Student: How can an antibody grip a site where aromatic rings sit among charged and polar side chains? It has to cover the greasy parts without stranding groups that would rather stay in water. The target is UPF0102 protein COV49_04180, from the Patescibacteria group.

Target sequence: MNYRQKVGKFGETLARDYLRRHGYEIIKTNLKVSYKEIDIIACRGRFVVFIEVKTRTSSAYGSADENLDSKKIDNLKKALNHYFYLNDNKLFNQEIDLNYVRIDLIAVDINRRKKIAKIKHYKDVAW

Starting antibody Fv: VH: QITLKESGPTLVKPTQTLTLTCTVSGFSLSEHQIHWIRQPPGKALEWLGVIGRLGDAHYNAAFMSRLTITKDNSKNQVVLTMNNMDPVDTATYYCARVDGGFRTIAYWGQGTLVTVSS VL: DIQMTQSPSSLSASVGDRVTITCKASQDILYFLAWYQQKPGKAPKLLIYDASNRATGVPDRFSGSGYGTDFTFTISSLQPEDIATYFCQQQLSVPPTFGQGTKLEIK

The two are predicted to dock like this:
């Protein structure tokens, strides 16, 4: 496993821990939909949340533009809509009310010098 | 019985600010996004923007500098504000709700015609 | 933005005729296309979603098909109450975009 893969897996671990602390139940990780992989699937209340994790080792700059990559969000919408079309609106053989499906982005900025991580949770980023 | 209804002025002078209110019934604004779409007379529908379940708003880049969408969940109201109106902004304005997540705009208000003229 | 182009822009047909309207997307939208009916002075009414699925309460004379960039909307036997303008809309990318419409008239 190369450096970028190790950093990404660490970021996903931090994101899962963040989600659990904030009342989410993790349902699945690394779900393949066609050739797209969805990092985390979680639930909270009546919502099923599909979460992309973006991990960076930041140096000096803010991350706003890269945290809200519209192309990445559109591709995830496309993959999820395709998945539910092929599976008759079911997830793991359970019928899903698509009105309560949500896409979130979690940005993990790791500062290796200060040995800290900043987590930003952008909720409901697809429309 | 999901309903949406637009209200506000029907006549606005150039340069003025338009404020429209969408009042909803039969569902919670904390659980559903509300879209604004307009239709100039005889022309195609144009998507203006959306306010999300958590109150974040997102806009069509073409209107972004003039547009603000806000909401009050407890009042079941979504408010569209559009600055610096011009006669080309004359249109019927709709608020609408998606069905099936982010797939289909299925529930539309009846619309309100806003005329922008001197 | 994904551009949606309809053909024809207007159409005149008789009661009982089969009517076909096409919609072309400027890029691949898979099956993520909706069709709307709009009568004068009224809001659009959803007829078809996901290219081919009829919305609740929509008569079965209305149908849709297509995948990718080329989509077709059909009224199998035109009724007098079907006088309207018909629009397609792509359901995939932001901003959602609409076809320019096809005005349908009865001869």
């Amino acid at each position: 496993m190369n450096y970028r893969q190790k950093v990404g897996k660490f970021g996903e671990t931090l994101a899962r821990d963040y989600l659990r602390r904030h009342g989410y139940e993790i349902i699945k990780t690394n779900l393949k939909v066609s050739y797209k992989e969805i990092d985390i699937i979680a639930c909270r209340g009546r919502f099923v949340v599909f979460i992309e994790v973006k991990t960076r080792t930041s140096s000096a700059y803010g991350s706003a533009d890269e945290n809200l990559d519209s192309k990445k969000i559109d591709n995830l919408k496309k993959a999820l809509n395709h998945y539910f079309y092929l599976n008759d609106n079911k997830l793991f053989n359970q019928e899903i009310d698509l009105n309560y499906v949500r896409i979130d982005l979690i940005a993990v900025d790791i500062n290796r010098r200060k040995k800290i991580a900043k987590i930003k949770h952008y909720k409901d980023v697809a429309w | 019985q999901i309903t949406l209804k637009e209200s506000g002025p029907t006549l606005v002078k150039p340069t003025q600010t338009l404020t429209l209110t969408c009042t909803v019934s039969g569902f919670s604004l904390s659980e559903h996004q509300i879209h604004w779409i307009r239709q100039p007379p005889g022309k195609a529908l144009e998507w203006l923007g959306v306010i999300g379940r958590l109150g974040d708003a997102h806009y069509n880049a073409a209107f972004m500098s003039r547009l603000t969408i806000t909401k009050d969940n407890s009042k079941n109201q979504v408010v569209l504000t559009m600055n610096n109106m011009d006669p080309v902004d004359t249109a019927t304005y709709y608020c609408a709700r998606v069905d099936g997540g982010f797939r289909t705009i299925a529930y539309w208000g009846q619309g309100t015609l806003v005329t922008v003229s001197s | 933005d994904i551009q949606m182009t309809q053909s024809p822009s207007s159409l005149s047909a008789s009661v009982g005729d089969r009517v076909t309207i096409t919609c072309k997307a400027s890029q691949d939208i898979l099956y993520f296309l909706a069709w709307y009916q709009q009568k004068p002075g009224k809001a659009p009414k959803l007829l078809i979603y996901d290219a081919s699925n009829r919305a609740t309460g929509v008569p079965d004379r209305f149908s849709g098909s297509g995948y990718g960039t080329d989509f077709t909307f059909t009224i199998s036997s035109l009724q007098p109450e079907d006088i309207a303008t018909y629009f397609c809309q792509q359901q995939l990318s932001v901003p959602p975009t609409f076809g320019q419409g096809t005005k349908l008239e009865i001869k």

Tutor: The structures and outcomes here are all computed, not measured, with each substitution judged from a predicted interface. H: and L: mark the antibody's heavy and light chains, unprefixed residues are the target's, and numbering is sequential along each chain. Each design modifies the best so far, called the reference.

Student: What about H:V98I with L:Y31F? The valine grazes Asn99, while the tyrosine touches His82 and Tyr85 and hydrogen-bonds to the Asn81 and His82 backbone.

Tutor: The predicted effect is neutral, so the reference stays. Isoleucine still grazes Asn99, and phenylalanine keeps only Tyr85, suggesting those hydrogen bonds are dispensable.

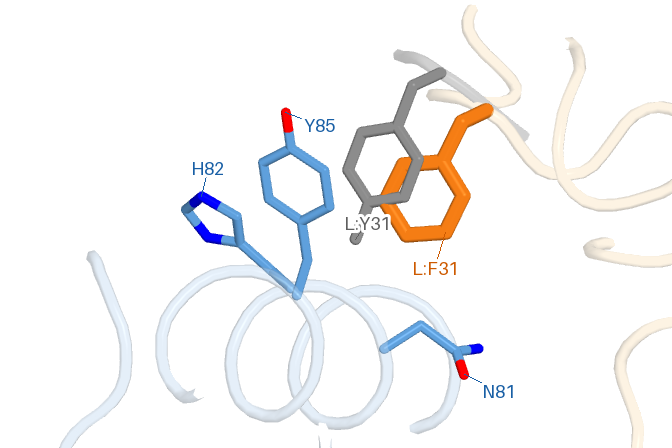
L:Y31F is shown with the old side chain gray, the new one orange, and target residues Asn81, His82 and Tyr85 blue. These views use one predicted model apiece and draw its polar contacts as dashes; some don't hold up in repeat predictions, and the text doesn't count them.

Student: And H:R53N with L:F32R? H:Arg53 lies against Phe47, forms a salt bridge with Asp124 and hydrogen-bonds to the Asn99 and Val101 backbone. L:Phe32 touches Asn81.

Tutor: This design underperforms in silico. No reliable pose emerges, but asparagine probably lacks the reach and charge to replace arginine.

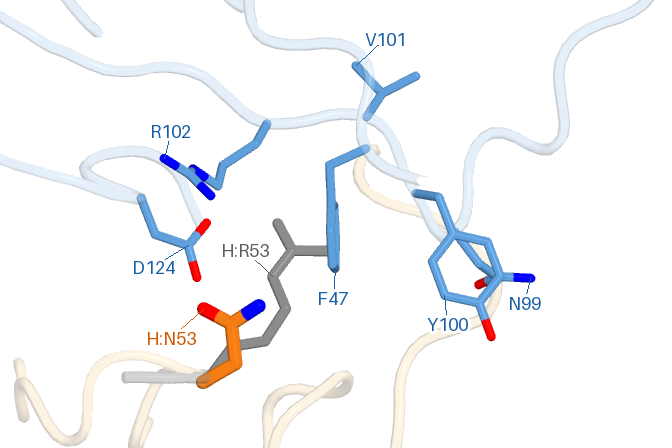
H:R53N is overlaid on the reference pose near Phe47, Asn99 and Asp124.

Student: L:Leu92 touches Lys78, and its backbone hydrogen-bonds to Lys77. What does L:L92W do?

Tutor: It is predicted to stabilize the complex and is carried forward. The broad ring may cover Lys78's hydrocarbon stem better, and neighboring L:Ser93 gains a hydrogen bond to that lysine.

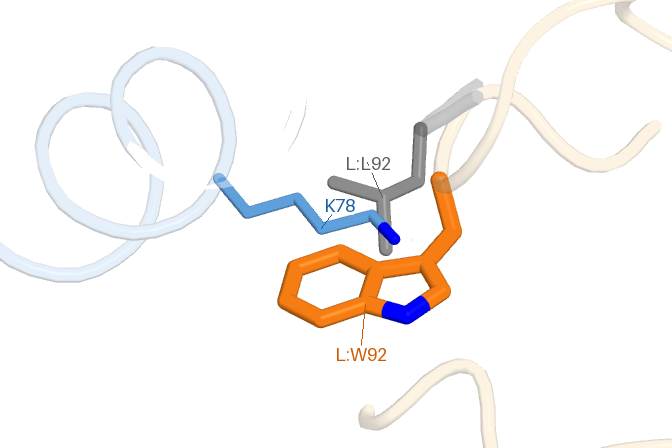
L:L92W appears beside Lys78.

Student: What about L:Y31R, where tyrosine now bonds to His82 and rests on it and Tyr85?

Tutor: That is expected to be a weaker binder. Arginine touches and hydrogen-bonds to Tyr85 but leaves His82. A charge may suit this aromatic patch poorly.

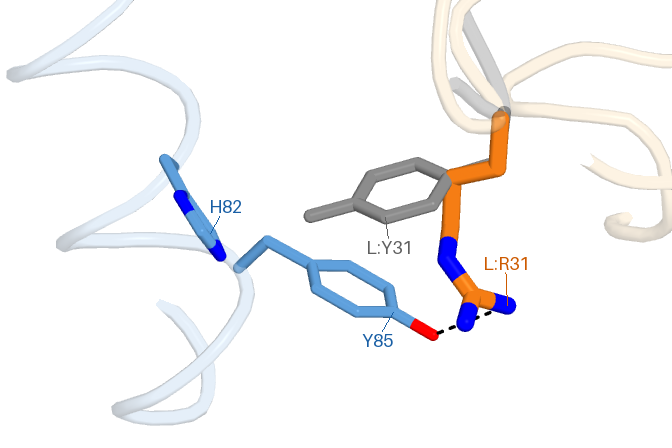
L:Y31R is shown with His82 and Tyr85.

Student: Suppose L:Y31M replaces that same tyrosine, while H:R53I replaces Asp124's salt-bridge partner?

Tutor: The predicted effect is negative. Methionine keeps both ring contacts, whereas isoleucine loses the salt bridge, Phe47 and the bonds to Asn99 and Val101, making it the likelier cause.

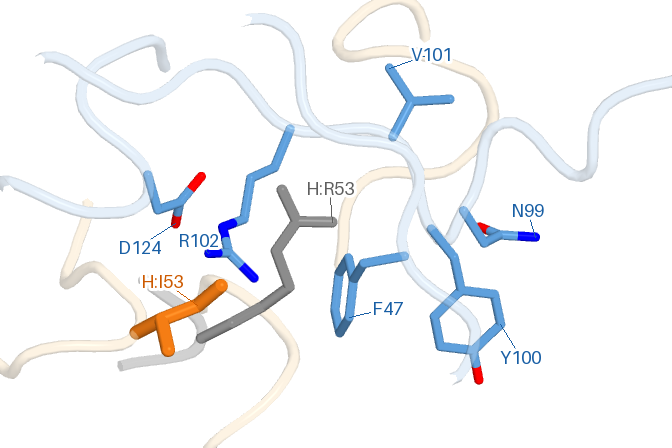
H:R53I appears with Phe47, Asn99, Val101 and Asp124.

Student: How about H:R53Y at that arginine, plus H:H32W, where histidine touches Asn99?

Tutor: Together they are predicted to destabilize the complex greatly. The pose is uncertain, so lost charge pairing and crowding by tryptophan are only possibilities.

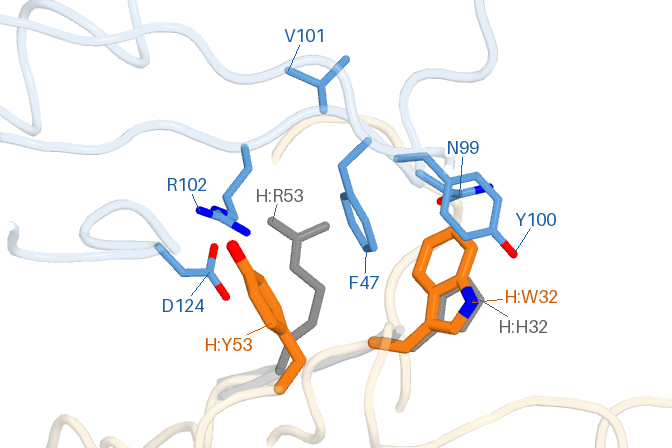
H:R53Y and H:H32W are overlaid on the reference pose near Asn99, Tyr100 and Asp124.

Student: And H:R53L alone, at the position contacting Phe47 and Asp124?

Tutor: It underperforms badly in silico, with no dependable pose. This isolates the position: leucine is greasy enough for Phe47, but presumably cannot make up for arginine's charge and hydrogen bonds.

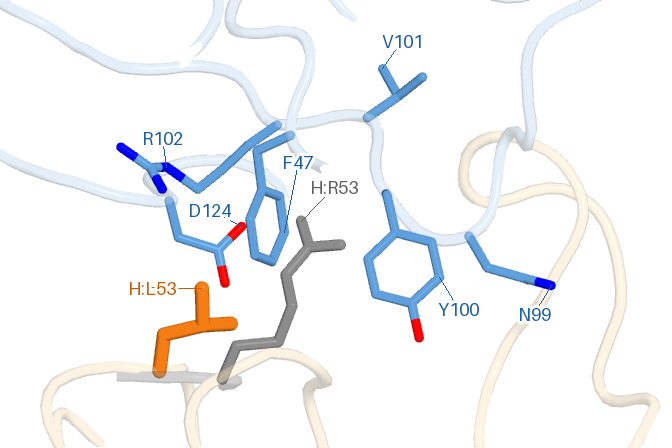
H:R53L is shown near Phe47, Val101 and Asp124.

Student: What if H:R53V there accompanies H:D99Y, where aspartate hydrogen-bonds to the target's Asn99?

Tutor: The design is expected to be a much weaker binder. Its contacts cannot be trusted, though removing two polar anchors is a plausible cause.

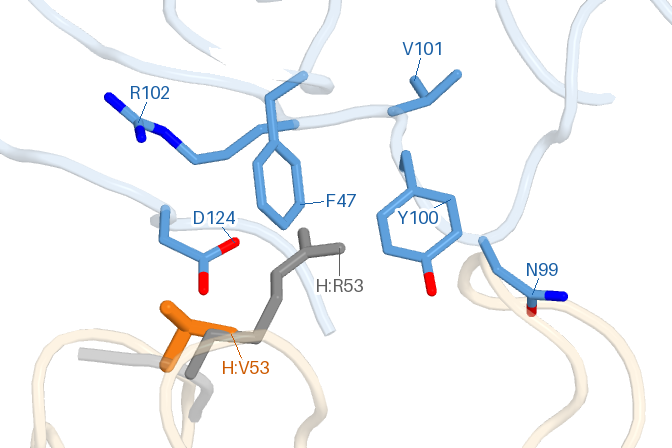
H:R53V is overlaid on the reference pose near Phe47, Asn99 and Asp124.

Student: H:Phe102 touches Lys77, Ile103, Ala126 and Trp127, and L:Trp92 touches Lys78. What follows from H:F102T with L:W92L?

Tutor: The predicted effect is strongly negative. Threonine finds no lasting contact, and its loop loses hydrogen bonds to Leu98 and Asn99. Leucine still meets Lys78, but L:Ser93's bond disappears. Both substitutions may contribute.

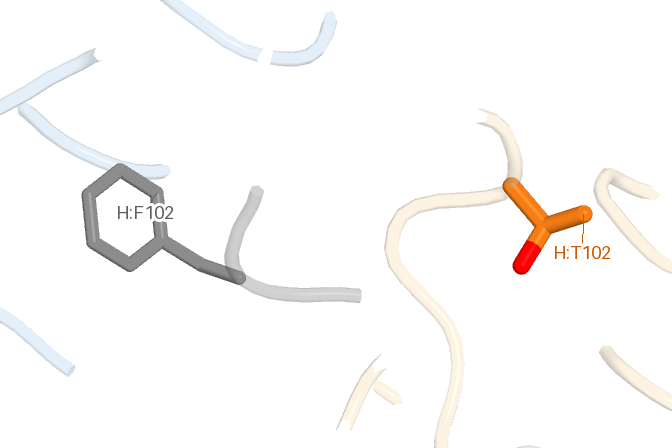
H:F102T is shown with the old binder laid onto the new pose.

Student: And H:Q33Y with L:Y31M? The glutamine touches Trp127 and bonds to Ala126's backbone, while L:Tyr31 contacts His82 and Tyr85.

Tutor: This pair outperforms in silico and joins the reference. H:Tyr33 keeps glutamine's contacts and adds a hydrogen bond to Asp124, while methionine retains both rings. The added bond may explain the gain, though neither substitution is isolated.

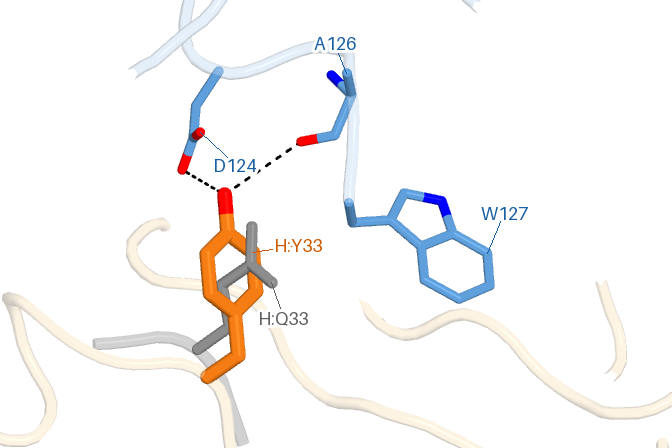
H:Q33Y appears with Asp124, Ala126 and Trp127.

Student: What about H:G100D with L:F32Y? The glycine's backbone bonds to Asn99, and the phenylalanine lies against Asn81 and His82.

Tutor: They are predicted to destabilize the complex severely, and no credible pose results. Perhaps the loop needs glycine's flexibility, or the added hydroxyl fits poorly.

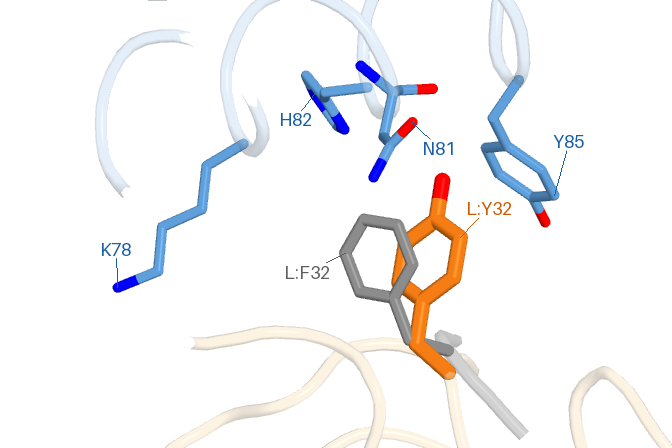
L:F32Y is shown with Lys78, Asn81, His82 and Tyr85.

Student: H:His32 now contacts Asn99 and Tyr100, and H:Phe102 touches Lys77, Asn81, Val101, Ile103 and Trp127. How do H:H32Y and H:F102V fare?

Tutor: The result is expected to be a weaker binder. Tyrosine keeps Asn99 but loses the hydrogen bond to Tyr100. Valine makes no persistent contact, probably because it is too short.

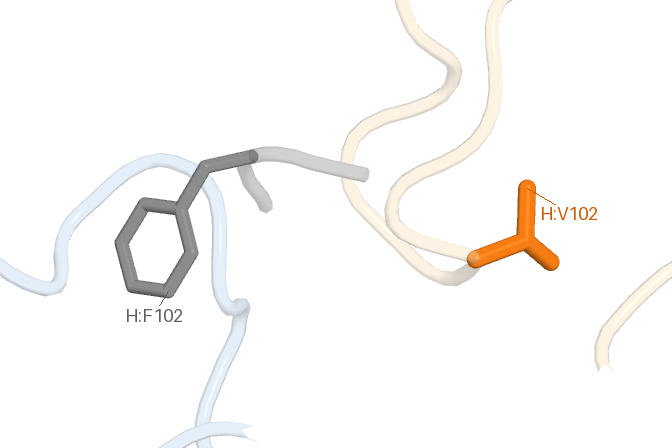
H:F102V is shown with the old binder superimposed on the new pose.

Student: And H:R53Y with H:D99S, changing the partners of Asp124 and Asn99?

Tutor: That design underperforms by a wide margin in silico. The antibody shifts, with tyrosine meeting Leu68, Leu105, Tyr122 and Val125, serine just brushing Asp124, and H:Glu31 losing its salt bridge to Arg46. The original polar contacts may hold the binder in register.

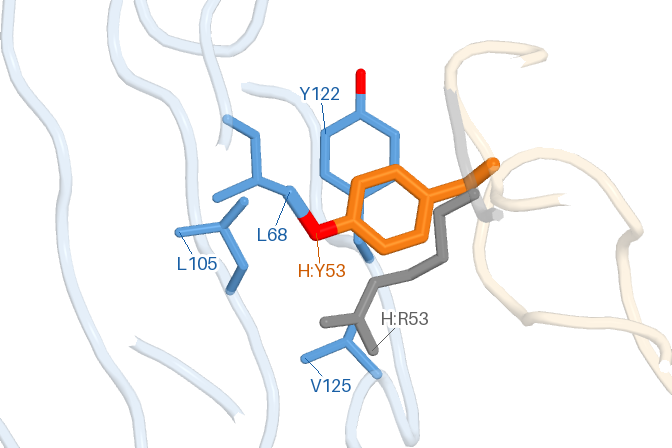
H:R53Y appears near Leu68, Leu105, Tyr122 and Val125, with the old binder laid onto the new pose.

Student: L:Asp50 rests on Tyr85, while L:Asn53 has no consistent partner. What about L:D50I with L:N53R?

Tutor: The predicted effect is positive, and both are kept. Each new side chain touches Tyr85, and H:Phe102 trades Lys77 and Ile103 for Phe84 and Tyr85. Isoleucine and arginine plausibly cover a ring better than short polar residues, but their shares cannot be separated.

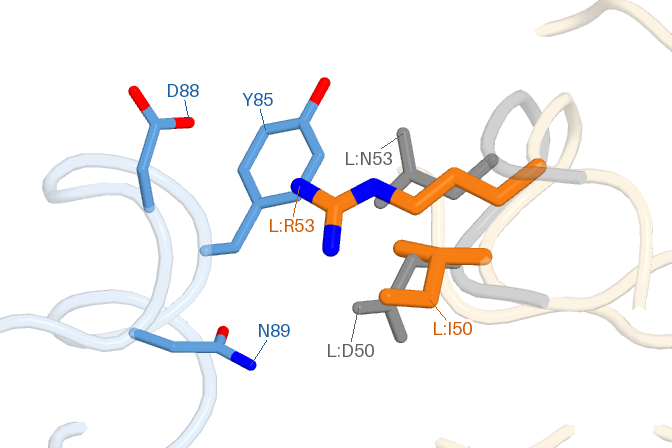
L:D50I and L:N53R are shown with Tyr85, Asp88 and Asn89.

Student: What does H:F102S do, now that the ring sits among Asn81, Phe84, Tyr85, Asn89 and Leu98?

Tutor: It is predicted to destabilize the complex. Serine holds none of those contacts, and H:Arg103 loses a salt bridge to Asp74. Like threonine and valine, it seems too small.

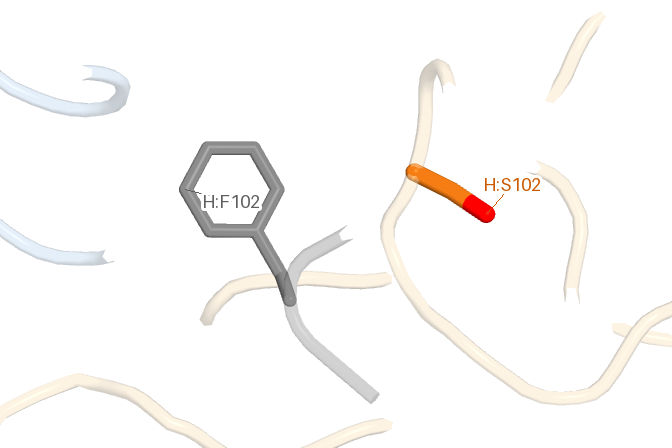
H:F102S is shown with the old binder overlaid on the new pose.

Student: And L:M31V, where methionine touches Tyr85?

Tutor: Predicted binding is essentially unchanged, so methionine stays. Valine also reaches Tyr85, suggesting that modest nonpolar contact suffices.

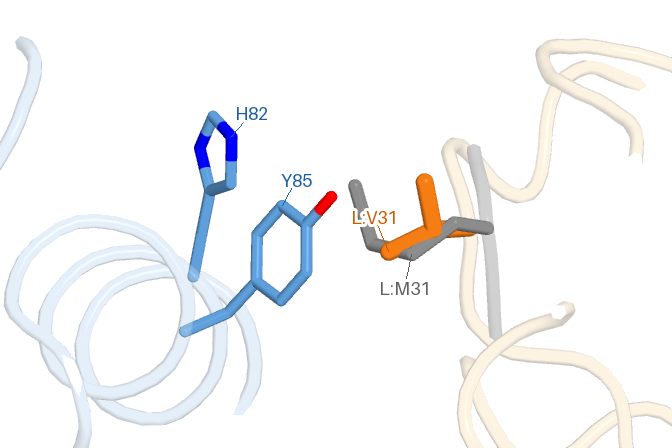
L:M31V appears beside His82 and Tyr85.

Student: What about H:L54A with L:W92L, whose current residues lean on Lys123 and Lys78, respectively?

Tutor: The pair underperforms in silico. Alanine loses Lys123, while leucine still touches Lys78. Reduced coverage of the lysines probably outweighs a new salt bridge between L:Arg53 and Asp88.

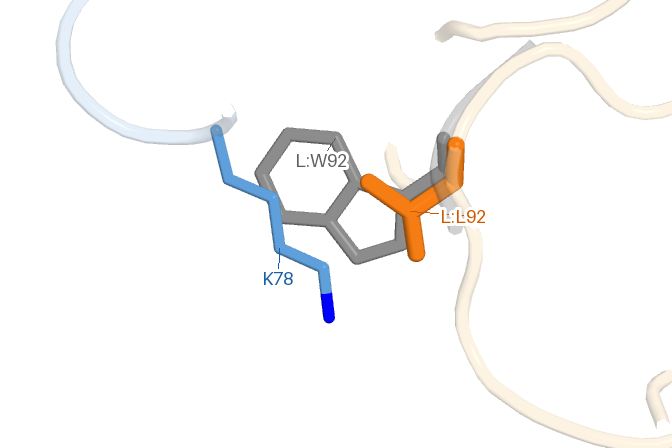
L:W92L is shown beside Lys78.

Student: Which design comes out best overall?

Tutor: The one carrying H:Q33Y, L:Y31M, L:D50I, L:N53R and L:L92W. It has a confidently modelled interface and is expected to be a much stronger binder than the start.

Its sequence: VH: QITLKESGPTLVKPTQTLTLTCTVSGFSLSEHYIHWIRQPPGKALEWLGVIGRLGDAHYNAAFMSRLTITKDNSKNQVVLTMNNMDPVDTATYYCARVDGGFRTIAYWGQGTLVTVSS VL: DIQMTQSPSSLSASVGDRVTITCKASQDILMFLAWYQQKPGKAPKLLIYIASRRATGVPDRFSGSGYGTDFTFTISSLQPEDIATYFCQQQWSVPPTFGQGTKLEIK

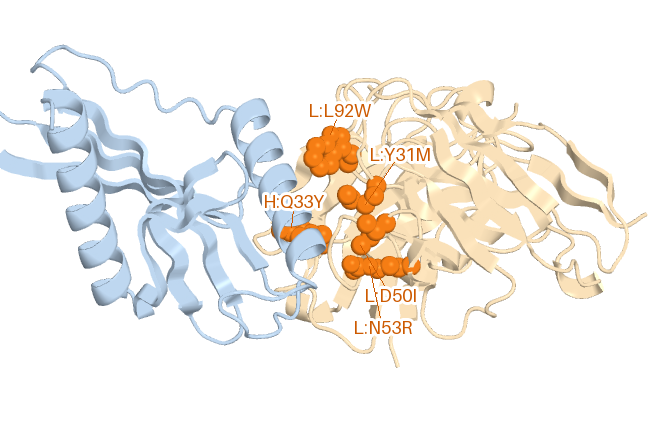
The whole complex shows the target in pale blue and the binder in pale orange, with side chains that differ from the start as orange spheres.

Student: So what does this target want from a binder?

Tutor: Along the target's strands and loops, the predictions favor well-placed polar partners: H:Arg53 for Asp124 and the Asn99 and Val101 backbone, and H:Tyr33 for Asp124 and Ala126. H:Glu31 pairs with Arg46, H:Asp99 and H:Gly100 hold Asn99, and aromatic and nonpolar side chains surround Trp127.

On the helical face, they favor large rings at H:102 and L:92, with Tyr85 covered by L:Ile50, L:Arg53 and an uncharged, largely nonpolar residue at L:31. They argue against replacing H:Arg53, shrinking H:Phe102 or putting arginine at L:31. Changing H:Gly100, L:Phe32 or H:Leu54 also looks risky, though that evidence comes only from paired substitutions.